# Side-chain swaps in a nanobody designed against a YlzJ-like protein

The target was a YlzJ-like protein from Paenibacillaceae.

Target sequence: MSNMHELKMAVTLEHHVVLTLEDGNSIVGLPKWGHRPEKVQIRTVEGAVWVMLEEIKHVTRIIPMQF

Starting nanobody, numbered sequentially along the chain: EVQLQASGGGLVQAGGSLRLSCAASGRTLSTYTVAWFRQAPGKEREFVTAIKVKTETESYTDSVKGRFTISRDNAKNTVYLEMNSLKPEDTAVYYCATAYGWNYDRLRSESYYDYWGQGTQVTVSS

Predicted complex (target, then binder):
């Protein structure tokens, strides 16, 4: 629930995320839903990554600082 | 050790499609990363895409996202690269390579990969 909730919030609010994966890797980018319900697309500066939802250990939303 | 055989290249018109295969022997690919690199004449070899075979996490470079799809067939111990909407700038020798595990930060580095197949030529005419 909390990871999926954070992903849904990030897609809706267009926030970047840091995904911490079960294998210890981290991916930073803008999440988008696609045609693959078991995965999320992360748009990164280098390209795109499709990540299985079950491989996500933690989702951190990057919320822009307001001045 | 892993032996890799890349195949499926050829000559195709711009806008066309090809499917490349990377068949492995020696070990199963299930705990490996498999990547495709390409090298155009006179250019450095560059990262195209990779798959974490166990969970099907896929990574793509910007120039091919939306056009190329990497996939696996565990029963055949083979990884595929489906290439659609081909452009003349996709012309290159395509290489598949493997590394144990998955390290997202190293996917684009040739030195990450321990085993390399011989290349297969893809030529896209305008």

Every structure and binding outcome described here was computed, and none was measured.

## Round 1: W to N at position 102, Y to L at position 104

The predicted call on these swaps was weaker binding than the starting design. In the binder's CDR3, W102 and Y104 had made backbone hydrogen bonds to target N25, and Y104 had packed against target N25, I27 and V49. Shrinking both aromatic side chains may have removed too much surface, but the variant gave no reliable pose to inspect.

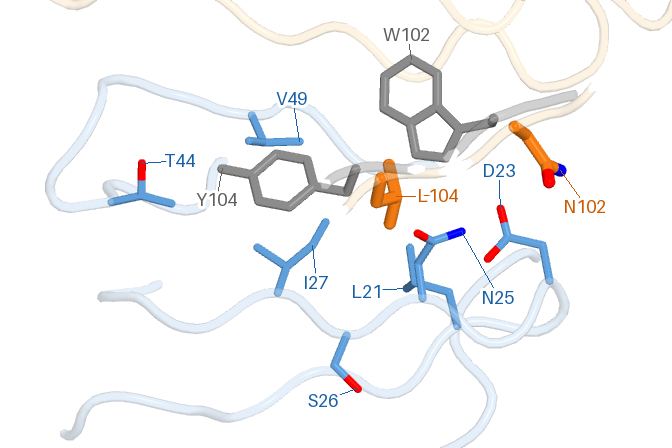
The swaps at 102 and 104 are laid onto the earlier pose, with old side chains gray, new ones orange and target residues, including N25, I27 and V49, blue. Here and below, any dashes link polar atoms that lie close in one sampled model; only those that persist from model to model count as bonds in the text.

## Round 2: T to N at position 31, S to F at position 59, Y to L at position 104

For this variant, the predicted strength of binding grew, and it became the running best. In CDR2, S59 had only grazed the target, whereas F59 packed against target E46, G47 and V49. Binder L104 kept only the tyrosine's contact with target I27, and CDR1 position 31 made no stable contact either way. The added nonpolar surface at 59 was a plausible source of the gain, although no swap was isolated.

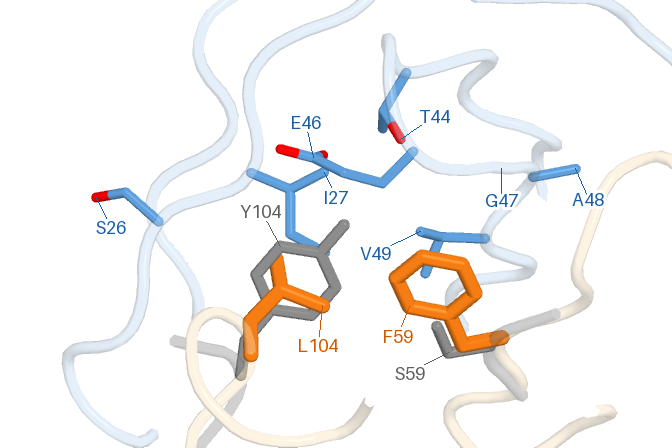
The swaps at 59 and 104 are shown with target I27, E46, G47 and V49.

## Round 3: E to D at position 56, F to K at position 59

These swaps were flagged for a predicted affinity loss and were not kept. The binder shifted pose, D56 lacked the backbone hydrogen bond from E56 to target K39, and K59 lost the phenylalanine's packing. A charged, flexible lysine was probably a poor partner for the nonpolar target V49.

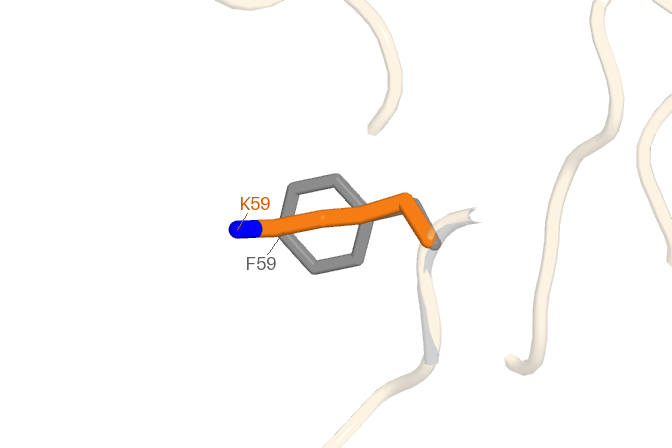
F to K at position 59 is shown with the old binder laid onto the new pose and no target residue close enough to draw.

## Round 4: E to Y at position 58, F to P at position 59

Should the binder carry these swaps, its affinity was expected to fall steeply. No dependable pose emerged. Binder E58 had formed salt bridges with target R36 and K39, packed on target W50 and paired with its backbone. Tyrosine could not supply the charge, while proline removed the ring at 59 and may have distorted the paired strand.

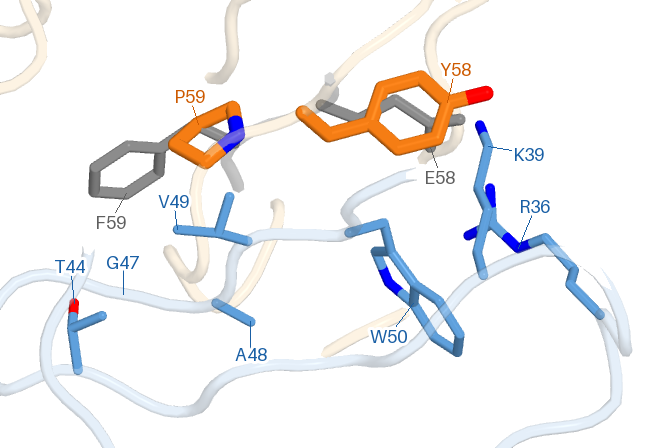
The swaps at 58 and 59 are laid onto the earlier pose near target R36, K39, V49 and W50.

## Round 5: T to V at position 55, E to D at position 58, L to F at position 104

The call on this trio was weaker predicted binding, so the round 2 design stayed in place. Binder V55 still packed on target E55, and D58 reproduced the glutamate's contacts. Binder F104 lay against target V49 instead of I27, and F59 added packing on target A48. These modest changes did not clearly explain the loss.

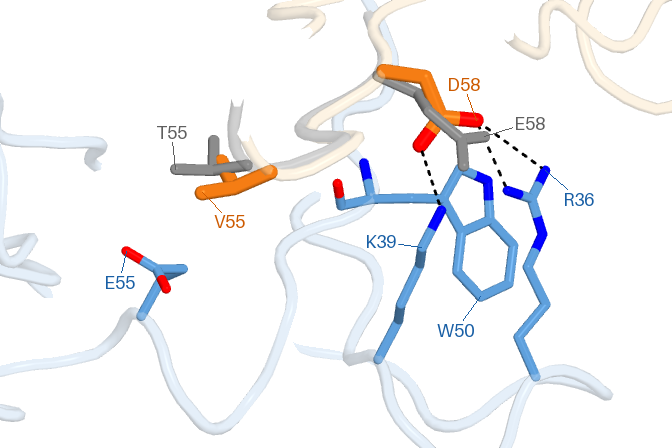
The swaps at 55 and 58 are shown with target R36, K39, W50 and E55.

## Round 6: K to R at position 52, W to N at position 102

For the R52/N102 variant, modelled binding strengthened, and both swaps were carried forward. In CDR2, R52 preserved the lysine's salt bridge with target D23. Binder W102 had by now only brushed target D23 and N25, whereas N102 hydrogen-bonded to D23 and made a backbone hydrogen bond to N25. A small amide plausibly suited this polar patch better than a bulky ring.

Binder L104 also gained packing on target N25, while F59 lost target E46 and G47 but kept V49. Both round 1 swaps now sat in the running best, suggesting that their effect depended on the surrounding sequence.

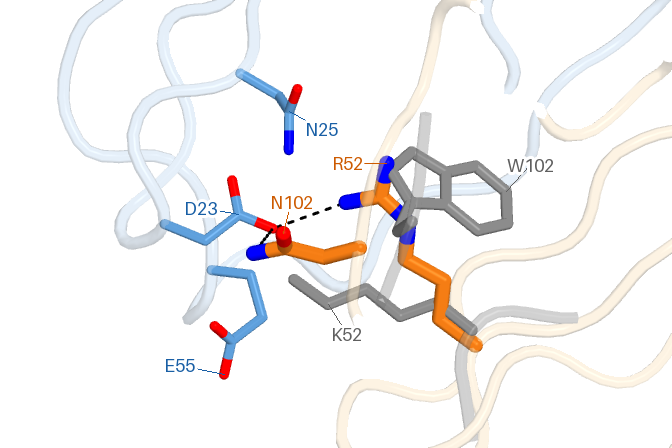
The swaps at 52 and 102 are shown with target D23, N25 and E55.

## Round 7: F to S at position 59

This reversion was flagged for a large predicted affinity loss. With serine restored, the binder had no reliable pose. Because the swap came alone, it showed that the running best depended on F59, probably through its packing on target V49.

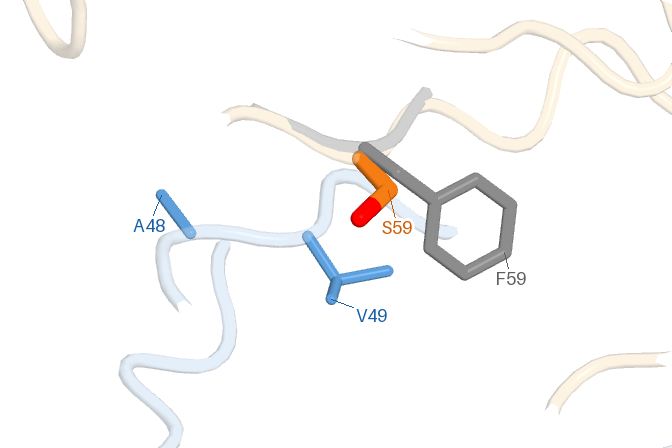
F to S at position 59 is laid onto the earlier pose beside target A48 and V49.

## Round 8: R to L at position 52, N to H at position 102, L to G at position 104

With these swaps, the binder's affinity was predicted to drop sharply. The pose changed, L52 lost the salt bridge with target D23, and H102 only skimmed target D23 and E55. Binder G104 had no side chain to pack on target N25 and I27. Polar and nonpolar contacts vanished together, so no single swap could be blamed.

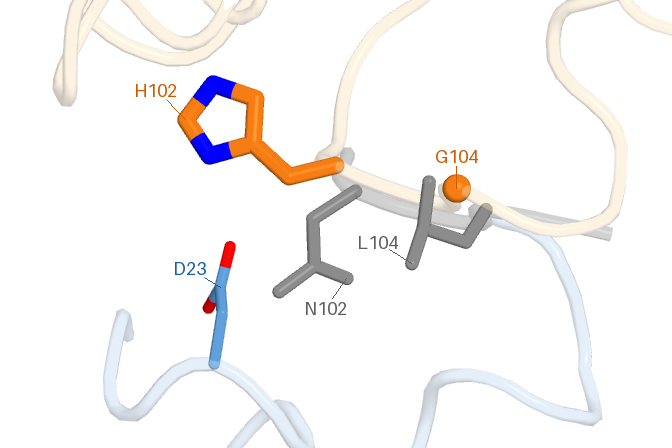
The swaps at 102 and 104 are shown near target D23, with the old binder laid onto the new pose.

## Round 9: R to Y at position 52, T to S at position 57, N to L at position 102

The computed call here was much weaker binding. Binder Y52 and L102 barely reached target D23, and the salt bridge and hydrogen bonds at those positions disappeared. Position 57 touched the target only lightly with either residue. Leaving the acidic D23 without these polar partners was the likelier cost.

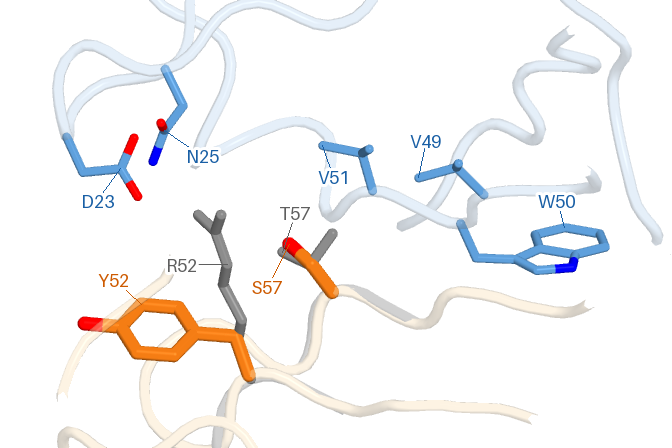
The swaps at 52 and 57 are shown with target D23, N25, W50 and V51.

## Round 10: R to Y at position 52, F to Y at position 59, R to L at position 108

For this variant, predicted binding weakened greatly. Binder Y59 still packed on target V49, but Y52 again lost the salt bridge to target D23. In CDR3, L108 gave up the arginine's packing and salt bridge with target E46. Removing positive charge opposite these acidic residues probably mattered more than the added hydroxyl at 59.

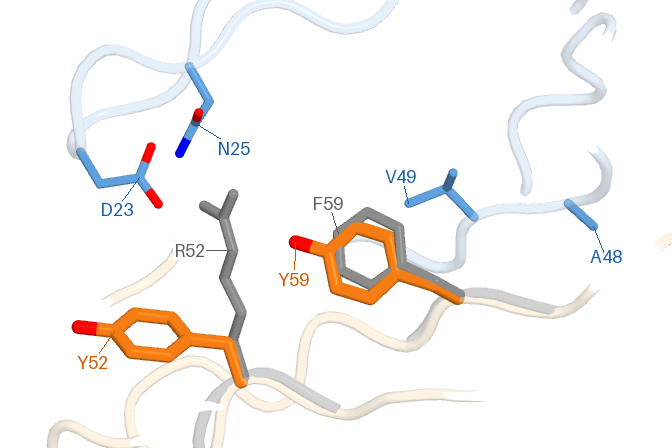
The swaps at 52 and 59 are shown with target D23, N25, A48 and V49.

## Round 11: L to I at position 104, R to K at position 108

These conservative swaps were flagged for a large loss of predicted affinity. Binder I104 packed on target N25 and I27 as leucine had. Binder K108 still packed on target E46, but hydrogen-bonded to its backbone instead of forming a salt bridge. Arginine's broad guanidinium group may have engaged the carboxylate in a way lysine could not.

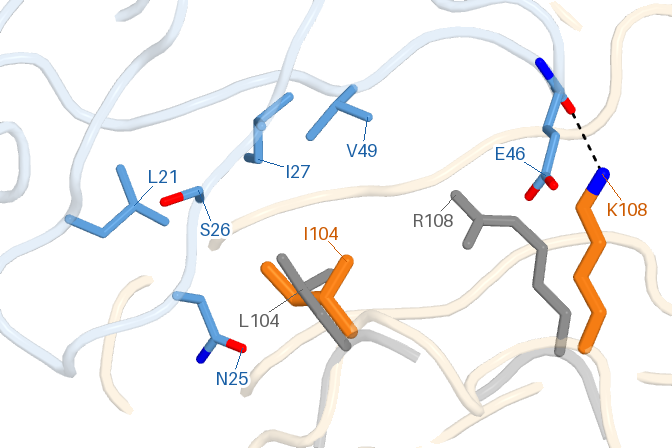
The swaps at 104 and 108 are shown with target N25, I27 and E46.

## Round 12: R to Q at position 52, F to H at position 59, R to F at position 108

A binder carrying these swaps was expected to lose much of its affinity. It adopted another pose, in which none of the new residues held a stable contact. The salt bridges to target D23 and E46 were gone, as was the packing on target V49, for which the polar histidine may have been a poor match.

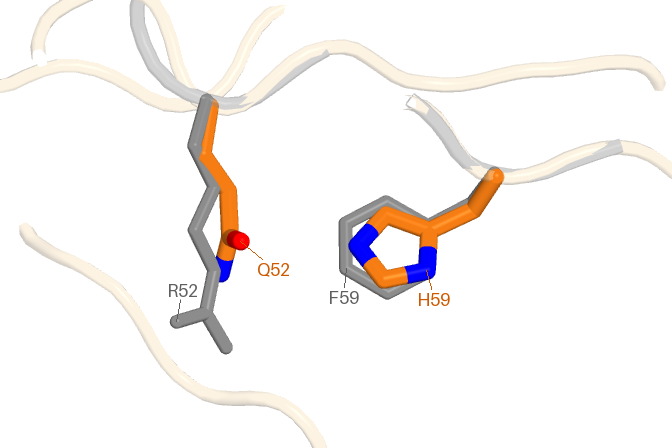
The swaps at 52 and 59 are shown with the old binder laid onto the new pose and no target residue within drawing range.

## Round 13: F to L at position 59

The call on this single swap was far weaker predicted binding. No dependable pose was found, even though leucine is also hydrophobic. Packing on target V49 therefore seemed to need the size or flat face of the phenylalanine ring.

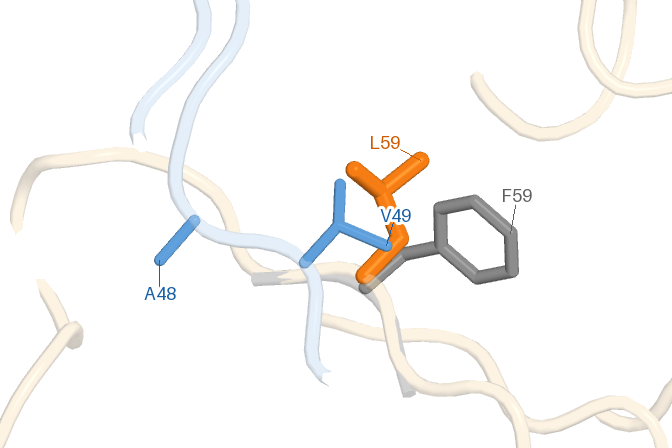
F to L at position 59 is laid onto the earlier pose beside target A48 and V49.

## Round 14: T to L at position 55, T to P at position 57, R to F at position 108

For this variant, the modelled strength of binding shrank sharply. In a changed pose, binder L55 no longer packed on target E55, P57 lost the threonine's light contacts, and F108 no longer engaged target E46. Proline may have bent CDR2, and the lost charge at 108 could also have contributed.

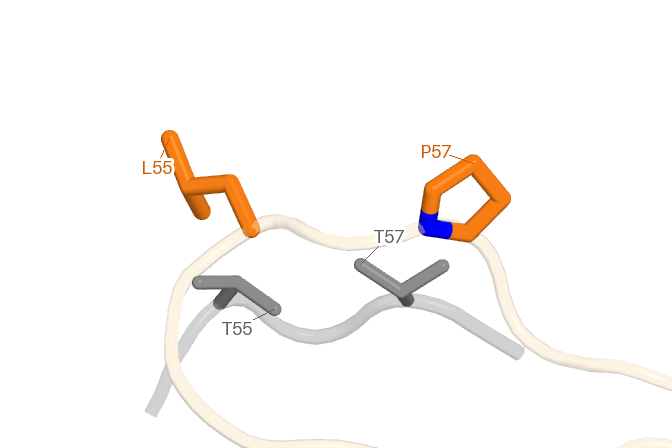
The swaps at 55 and 57 are shown with the old binder laid onto the new pose and no target residue near enough to draw.

## Round 15: E to S at position 58, F to V at position 59

This pair was flagged for a steep fall in predicted affinity. The binder moved, and neither new residue held onto the target. Serine could not form salt bridges with target R36 and K39, and valine was probably too short to replace the ring on target V49. The backbone pairing with target W50 was also lost.

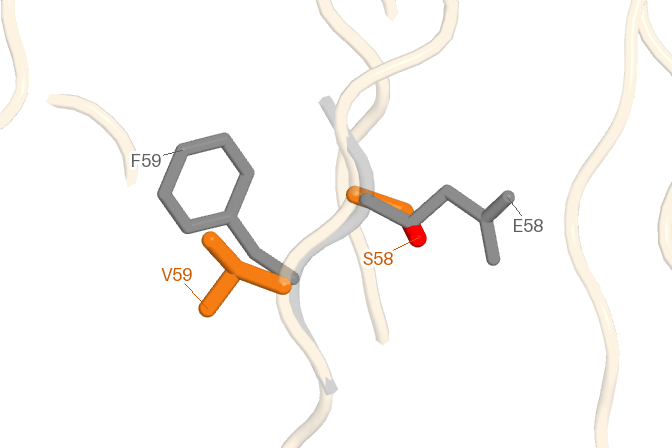
The swaps at 58 and 59 are shown with the old binder laid onto the new pose and no target residue close by.

## Round 16: L to V at position 107

With V107, the binder's affinity was predicted to rise, and this variant became the running best. Neither residue at this CDR3 position made stable contact with the target, so the effect was presumably indirect, perhaps through loop shape. Binder N102 gained a hydrogen bond to the backbone of target D23, and L104 gained a backbone hydrogen bond to target N25. Binder L104 left target I27, and R52 lost its salt bridge with target D23, so that bridge was evidently dispensable here.

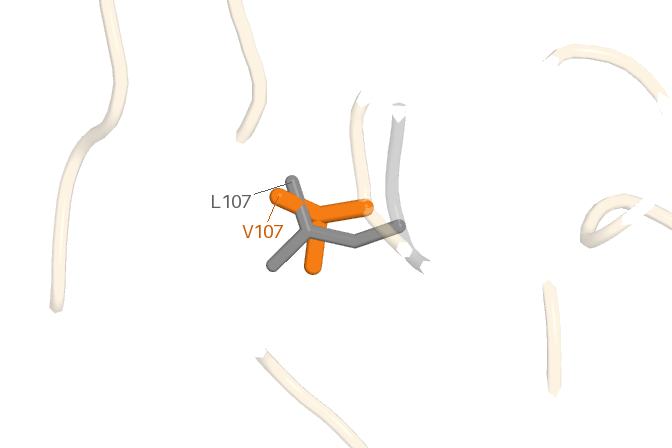
L to V at position 107 is shown with no target residue close enough to draw.

## Round 17: T to R at position 57, L to I at position 104

The predicted call was no appreciable difference, and the running best was retained. Where T57 had made only glancing contacts, R57 packed on target L21 and formed salt bridges with target D23 and E55. Binder I104 packed on target N25 and I27 but lacked the backbone hydrogen bond to N25. Binder N102 traded its bond to the backbone of target D23 for one to the side chain, and R108 added one to the backbone of target E46. Gains and losses may have cancelled.

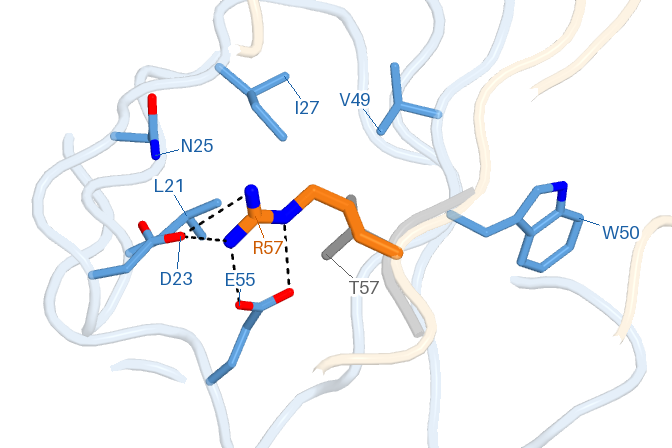
T to R at position 57 is shown with target L21, D23 and E55.

## Round 18: E to V at position 58, F to L at position 59

For this variant, predicted binding weakened greatly, and no reliable pose emerged. Valine removed the binder's charge opposite target R36 and K39. Leucine at 59 had already been costly alone, so the valine's share could not be judged.

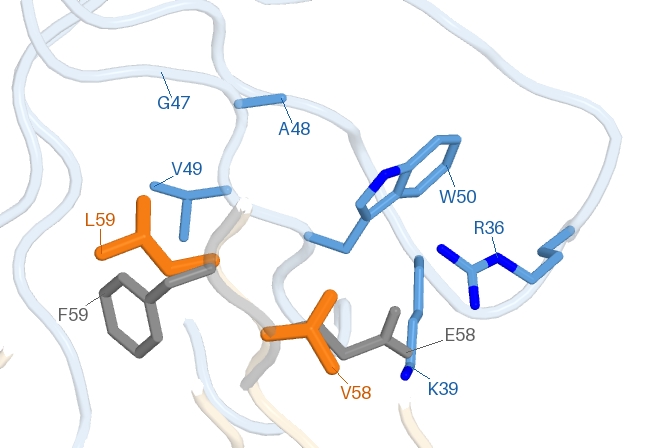
The swaps at 58 and 59 are laid onto the earlier pose near target R36, K39, V49 and W50.

## The final design

The round 16 design was the best overall, with a confidently modelled interface and far stronger predicted binding than the start. It carried N31, R52, F59, N102, L104 and V107.

Final sequence: EVQLQASGGGLVQAGGSLRLSCAASGRTLSNYTVAWFRQAPGKEREFVTAIRVKTETEFYTDSVKGRFTISRDNAKNTVYLEMNSLKPEDTAVYYCATAYGNNLDRVRSESYYDYWGQGTQVTVSS

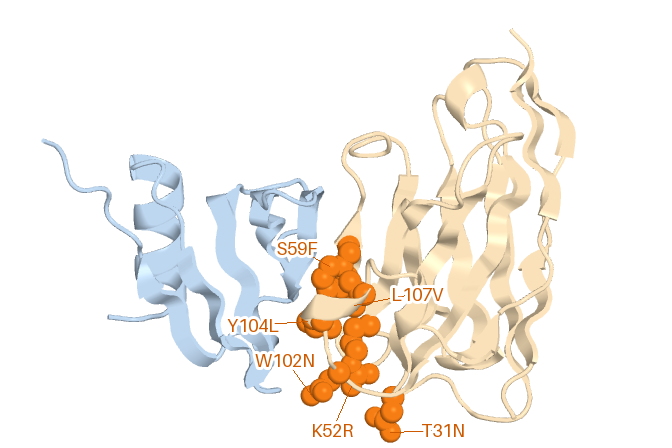
The final complex is shown with the target pale blue, the binder pale orange and the side chains that differ from the start as orange spheres.

## What the target wanted from a binder

The predictions favored a binder strand paired with target residues A48 to W50 through the backbones of binder E58 and framework Y60. Position 58 appeared to need an acid facing target R36 and K39. Position 59 favored phenylalanine against target V49, the best-isolated side-chain preference. Binder T55, E56 and K65 supplied flanking contacts with target E55, K39 and A48, respectively.

In CDR3, the predictions favored a small polar residue at 102 for target D23 and N25, leucine at 104 against target N25, and arginine at 108 for target E46. Valine was preferred to leucine at 107, away from the interface. Arginine at 52 accompanied the best designs, although its salt bridge did not persist.

The predictions argued against small, aliphatic or charged replacements for F59. From combined swaps only, they also disfavored neutral residues at 52, 58 and 108, lysine at 108, and proline in CDR2. Extra salt bridges from position 57 came with no net predicted gain.